An aspartate at the start of a helix stands out in this site on the bacterial plasmid stabilization system protein: a negative charge just ahead of a run of lysine and arginine side chains. Beside the helix, strands offer a more hydrophobic surface.

Target: MKYKLIYTDSYIKRAKKYLKKHPDIVSQYEKTLKILEINPEHPSLRLHQLKGKLKKLHSVSINISYRITLEFYINEKDIILVNVCSQQPIS

Starting 67-residue minibinder: MRAIIQYEDEDEIEVVELKSDRELARVIRDIARRYKARIVRKRSGRSYRIFELRSKGGMLISIHVVN

Folding the sequences together gives this model.
Amino acid sequence: MKYKLIYTDSYIKRAKKYLKKHPDIVSQYEKTLKILEINPEHPSLRLHQLKGKLKKLHSVSINISYRITLEFYINEKDIILVNVCSQQPIS
Amino acid sequence: MRAIIQYEDEDEIEVVELKSDRELARVIRDIARRYKARIVRKRSGRSYRIFELRSKGGMLISIHVVN
């Protein structure tokens, strides 16, 4: 019916480490995953494609103020989670 | 096709352009030898493949092959 989130062991471990350092965004992270399963194009997610060598990946926002994003790719109804990270300014 | 490679301990994602399944096999083999790792899981969809490797020391490596 909806999208299936695909987790690798590597992603799970990286996400746990990241959320342990940023416990204040855990609820936003969980909400983002729920919305992503239903509608990756939901406006609140701010879906966009990454540029350059990562152009096969998409990004959605978990937290706008801290610039925390979730990166993934989509194939049909599979959403393959790749990374959760902070966006750096161009500097 | 390209391989998107993530090492558990590194923030940067490595990207390698691949011309063939032969090149993919060589990349996987080189990583496995370098880290003394073995494939512990394979997954695939219509236009992607995922290889999950675990090193002798327990480090996780994921390789996403996308078109």
């Amino acid at each position: 019916m909806k999208y299936k989130l695909i987790y690798t062991d590597s992603y799970i471990k990286r996400a746990k480490k990241y959320l342990k350092k940023h416990p204040d965004i855990v609820s936003q992270y969980e909400k983002t995953l729920k919305i992503l399963e239903i509608n990756p194009e939901h406006p609140s997610l701010r879906l966009h494609q990454l540029k350059g060598k990562l152009k096969k990946l998409h990004s959605v926002s978990i937290n706008i103020s801290y610039r925390i994003t979730l990166e993934f790719y989509i194939n049909e109804k599979d959403i393959i989670l790749v990374n959760v990270c902070s966006q750096q300014p161009i500097s | 096709m390209r391989a998107i490679i993530q090492y558990e301990d590194e923030d940067e994602i490595e990207v390698v352009e691949l011309k063939s399944d032969r090149e993919l096999a060589r990349v996987i083999r080189d990583i496995a030898r370098r880290y003394k790792a073995r494939i512990v899981r394979k997954r695939s969809g219509r236009s992607y493949r995922i290889f999950e490797l675990r090193s002798k020391g327990g480090m996780l490596i994921s390789i996403h092959v996308v078109n």

All structures here are modelled, and all binding effects are predicted by scoring them rather than measured. Each step is compared with the reference, the best design so far. Replacements are always in the binder.

## Step 1: Four scattered positions

Problem: What does I4V/D9E/D11R/R41A do?

Solution: It brings a large predicted loss. R11 gains a salt bridge to target E71, but A41 gives up one to target D9, and position 4 shifts from target L57 to Y73. No single replacement can be blamed.

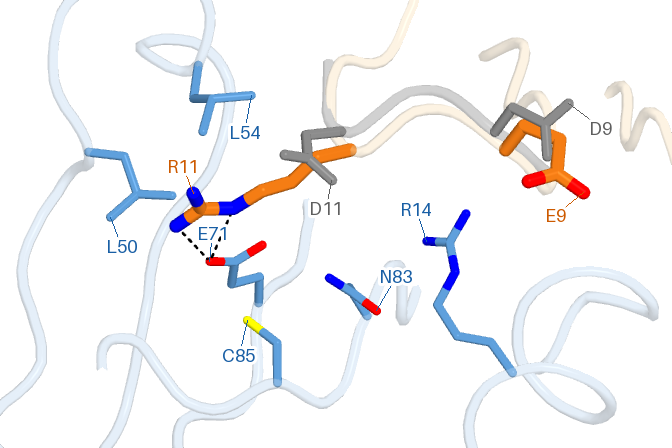
D11R and D9E near target R14 and E71, with the old binder laid onto the new pose (old side chains gray, new orange, target blue). Throughout, dashed lines are the polar contacts of just the one model drawn; the description keeps to bonds found in a majority of the models.

## Step 2: An aromatic near the terminus

Problem: How does R2Y fare?

Solution: It is far inferior by the score. Arginine hydrogen-bonds to the backbone of target K53, despite the like charge of target K55 nearby. The tyrosine variant cannot be placed reliably.

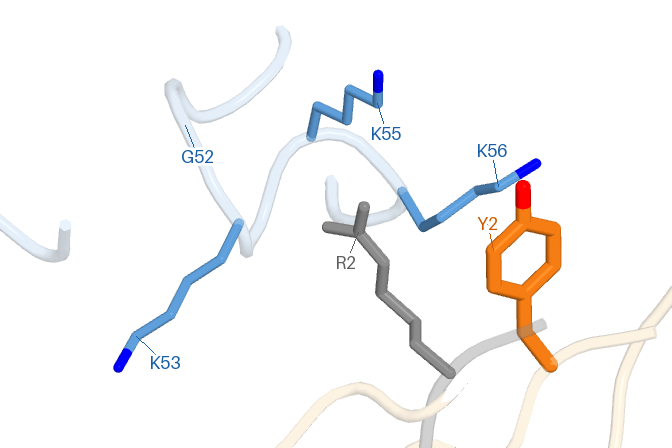
R2Y beside target K53 and K55.

## Step 3: Leucine to glutamate

Problem: What follows from L60E?

Solution: A large predicted gain makes this the reference. Glutamate keeps leucine's packing against target D9, S10 and K13 and adds a salt bridge to that lysine. Binder R54 also pairs with target D9, plausibly offsetting repulsion between the acids.

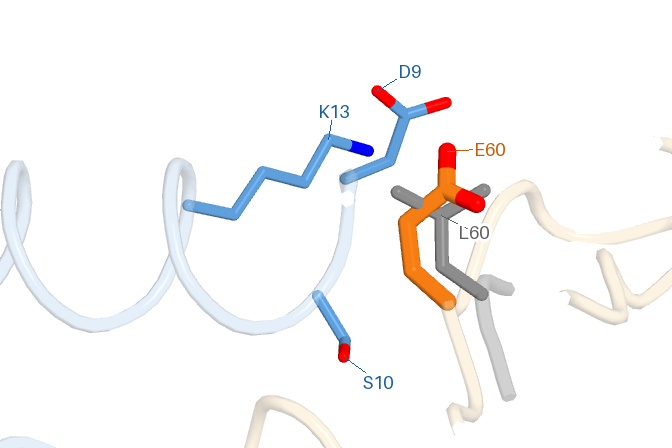
L60E with target D9, S10 and K13.

## Step 4: A shorter acid

Problem: Does E52D matter?

Solution: Yes, the predicted loss is large. E52 rests against target T8 and hydrogen-bonds to the backbone of target D9. Aspartate leaves the pose uncertain, perhaps because it cannot reach as far.

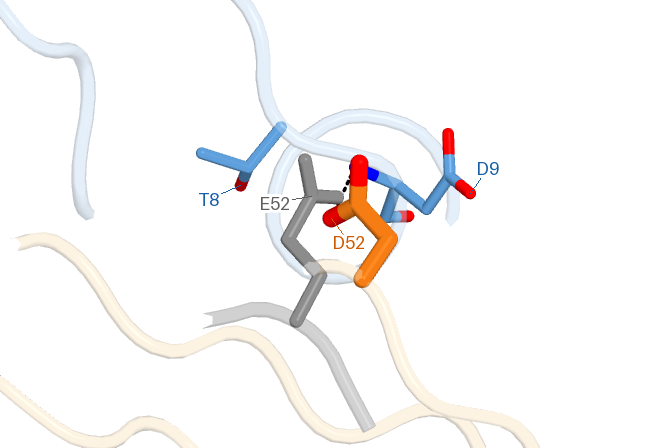
E52D near target T8 and D9.

## Step 5: Across three strands

Problem: What about K42L/Y48R/E60L/S62F?

Solution: By the score it is far inferior, and its placement is unresolved. It removes the E60 charge, the S62 hydroxyl that bonds to target T8 and S10, and the Y48 ring lying against target Y73, N75 and I80. Any could contribute.

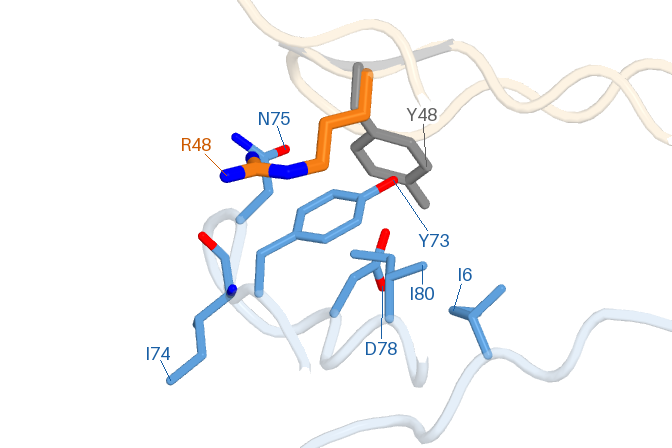
Y48R, laid onto the earlier pose, near target Y73, N75, D78 and I80.

## Step 6: First strand and loop

Problem: Where does R2I/E8F/D11E/I13L land?

Solution: It is a predicted loss. F8 and E11 lack the earlier salt bridges to target K13 and R14, and I2 loses the bond to target K53. L13 stays against target L54, trading N83 for V82. The missing polar contacts may be the cost.

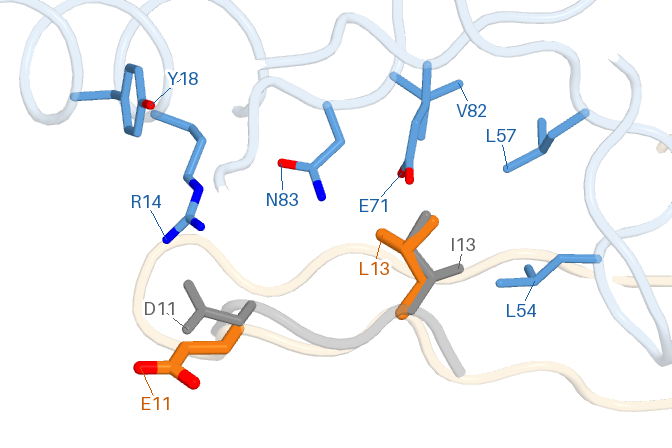
I13L and D11E among target R14, L54, V82 and N83.

## Step 7: Histidine to glycine

Problem: How does H64G compare?

Solution: It is inferior by the score. Histidine hydrogen-bonds to target Y73 and sits against both Y73 and V82. Glycine only grazes target E71, and new packing elsewhere apparently fails to compensate.

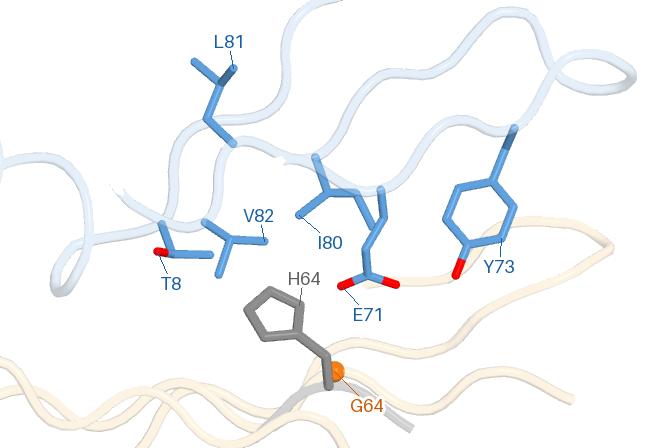
H64G near target E71, Y73 and V82.

## Step 8: Two regions together

Problem: What comes of I4M/E8D/I50R/E52N?

Solution: A large predicted loss results, with no dependable pose. In the reference, I4 meets target L57, E8 pairs with target K13, and E52 touches target T8. Disturbing these, or putting R50's charge near target I6 and I80, could be responsible.

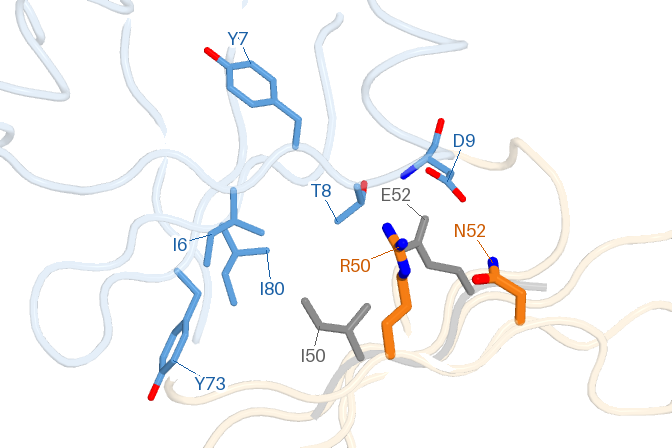
I50R and E52N near target I6, T8, D9 and I80.

## Step 9: The loop and position 52

Problem: How does E8S/D11E/I13L/E52D score?

Solution: It is far inferior, and its contacts are uncertain. E52D alone already gives a large predicted loss, so this says little about the three loop replacements.

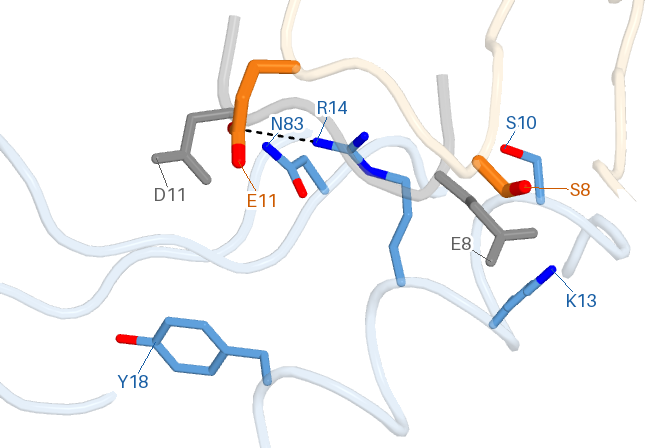
E8S and D11E near target K13, R14 and N83.

## Step 10: Arginine to glycine

Problem: What is the effect of R41G?

Solution: The predicted loss is large. Glycine cannot make arginine's salt bridge to target D9, and no reliable pose emerges. Its flexibility may also unsettle the strand.

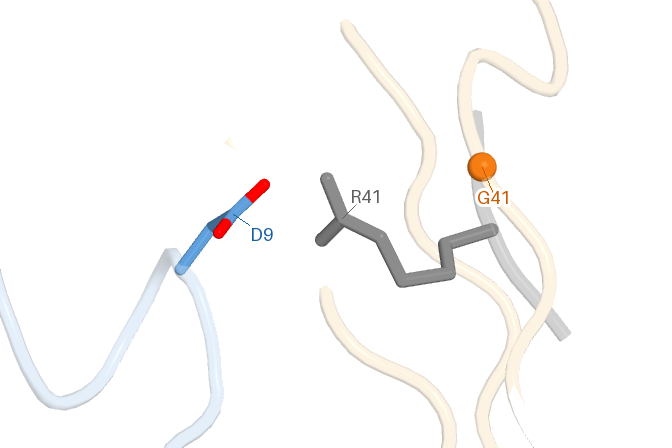
R41G opposite target D9.

## Step 11: Leucine in the loop

Problem: What happens with the binder's own D9L?

Solution: The variant is far inferior by the score. Aspartate forms a salt bridge with target K17, whereas leucine merely brushes target R14 and K17. A nonpolar group seems poorly matched to this basic patch.

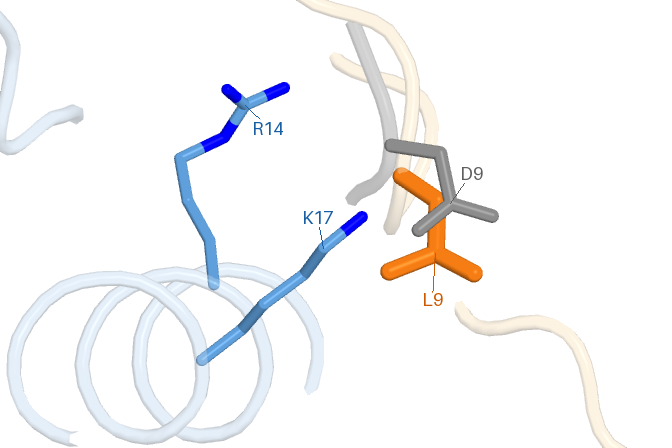
Binder D9L beside target R14 and K17.

## Step 12: Tryptophan on strand four

Problem: How does E52W turn out?

Solution: It gives a large predicted loss and no trustworthy placement. With both aspartate and tryptophan disfavored, glutamate's particular fit against target T8 and the D9 backbone appears important.

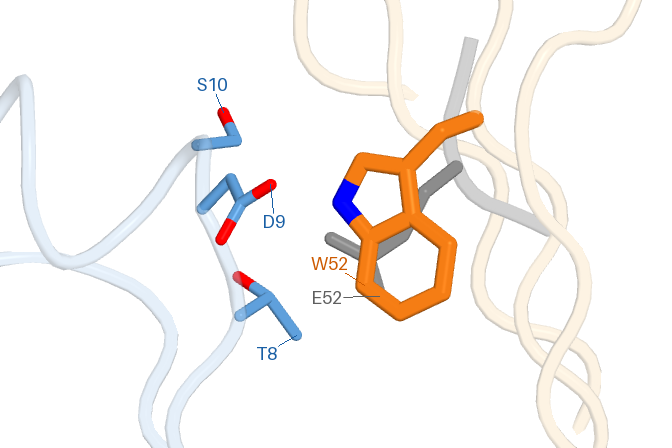
E52W near target T8, D9 and S10.

## Step 13: Two aromatics, two polar groups

Problem: What does Q6F/E8D/I13N/E52Y deliver?

Solution: It scores as far inferior, with the pose undetermined. Besides changing E52, it removes the Q6 amide that bonds to target S10 and puts a polar group where I13 meets target L54. Their effects cannot be separated.

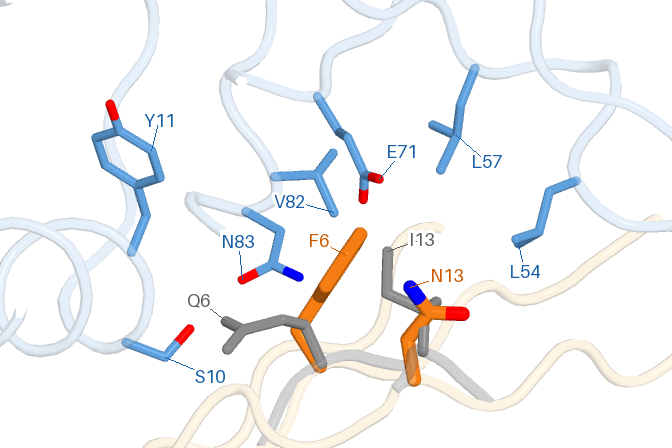
Q6F and I13N, laid onto the earlier pose, near target S10, L54 and V82.

## Step 14: Loop and fifth strand

Problem: Where does E8W/D11E/S62A/H64F fall?

Solution: It shows a large predicted loss. F64 nestles against target T8, I80 and V82, but the salt bridges from positions 8 and 11 and the hydrogen bonds from 62 and 64 vanish. Hydrophobic packing seemingly cannot make up for them.

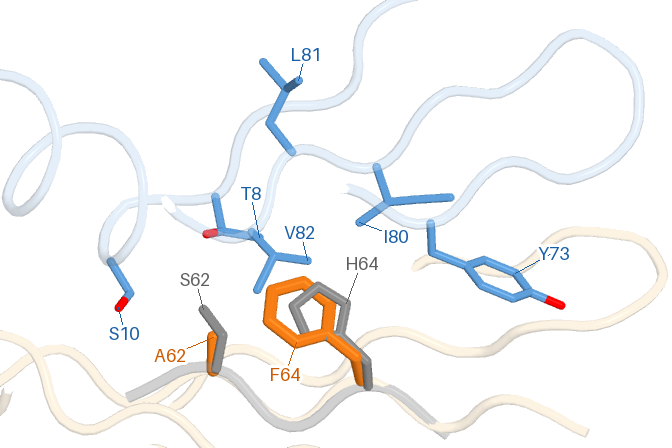
H64F and S62A with target T8, S10, Y73 and V82.

## Step 15: A mixed set

Problem: And Q6F/E8D/G45S/S62K?

Solution: This is far inferior by the score and cannot be positioned with confidence. Binder Q6, E8 and S62 all contact target S10 in the reference, so phenylalanine and lysine may crowd a close polar fit.

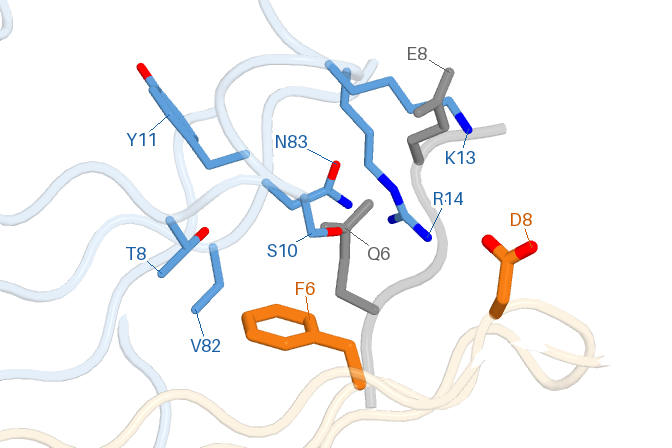
Q6F and E8D near target S10, K13 and V82.

## Step 16: Moving a branch

Problem: What does I13L do alone?

Solution: It yields a predicted gain and joins E60 in the reference. Leucine keeps the contacts with target L54 and N83 and adds V82, while binder I4 also reaches target L54. Its shape probably fills this patch better, suggesting that its companions account for the loss in step 6.

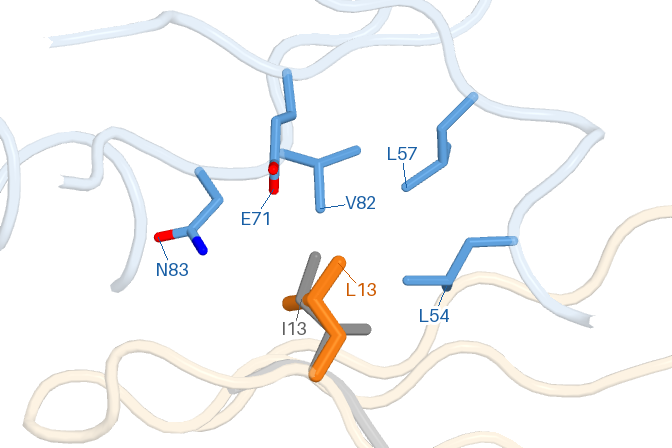
I13L among target L54, V82 and N83.

## Step 17: Three loops

Problem: How does E8S/E10R/K36R/S47N perform?

Solution: It is superior by the score and becomes the reference. S8 still touches target S10 and K13 but loses the salt bridges to K13 and K17; binder E60 loses its own to target K13. R10 keeps a backbone bond to target R14, R36 has no steady contact, and N47 loses a backbone bond to target N75.

Meanwhile, binder D11 gains hydrogen bonds to target Y18 and the S86 backbone, plus packing against target C85. A resettled loop may explain the gain, though no one replacement can be credited.

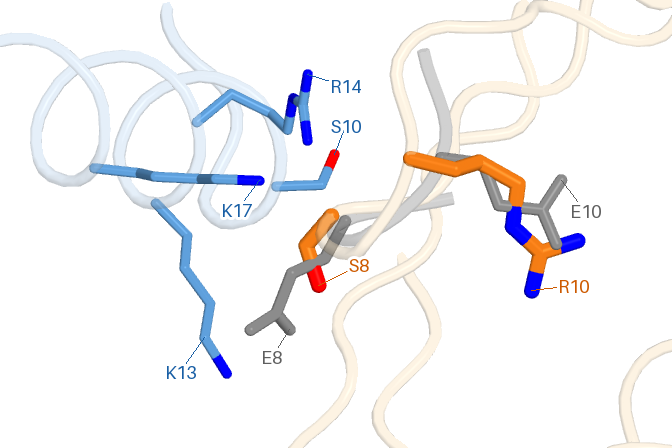
E8S and E10R near target S10, K13, R14 and K17.

## What the target wants

The best design carries E8S/E10R/I13L/K36R/S47N/L60E, a large predicted gain over the start, with a confidently modelled interface.

Final sequence: MRAIIQYSDRDELEVVELKSDRELARVIRDIARRYRARIVRKRSGRNYRIFELRSKGGMEISIHVVN

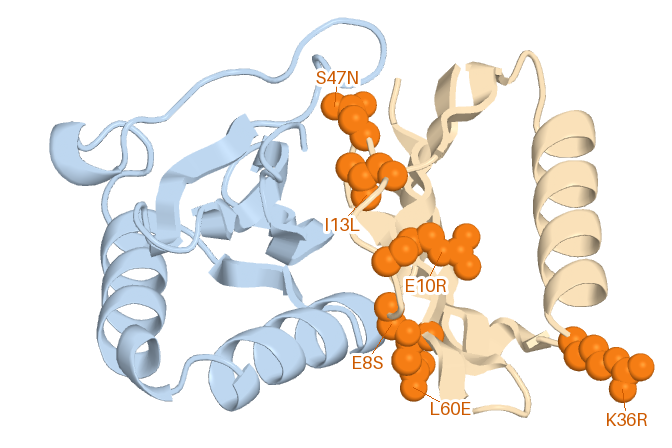
The final complex, with the target pale blue, the binder pale orange and side chains that differ from the start as orange spheres.

Around target T8, D9 and S10, the predictions favor a polar network on the binder: arginine at 41 and glutamate at 52 and 60, accompanied by R54 and a small hydroxyl at 62. Facing target L54, Y73 and V82, they favor leucine at 13 and a hydrogen-bonding histidine at 64, with arginine at 2 reaching the target K53 backbone.

The target's basic helix appears to suit aspartates at binder 9 and 11, although the best design does without acids at 8 and 10. Binder I4, Q6, D11, Y48 and S62 all make contacts, but are changed only in groups, so their individual worth is less certain.

The predictions argue against shortening or enlarging E52, glycine at 41 or 64, tyrosine at 2 and leucine at 9.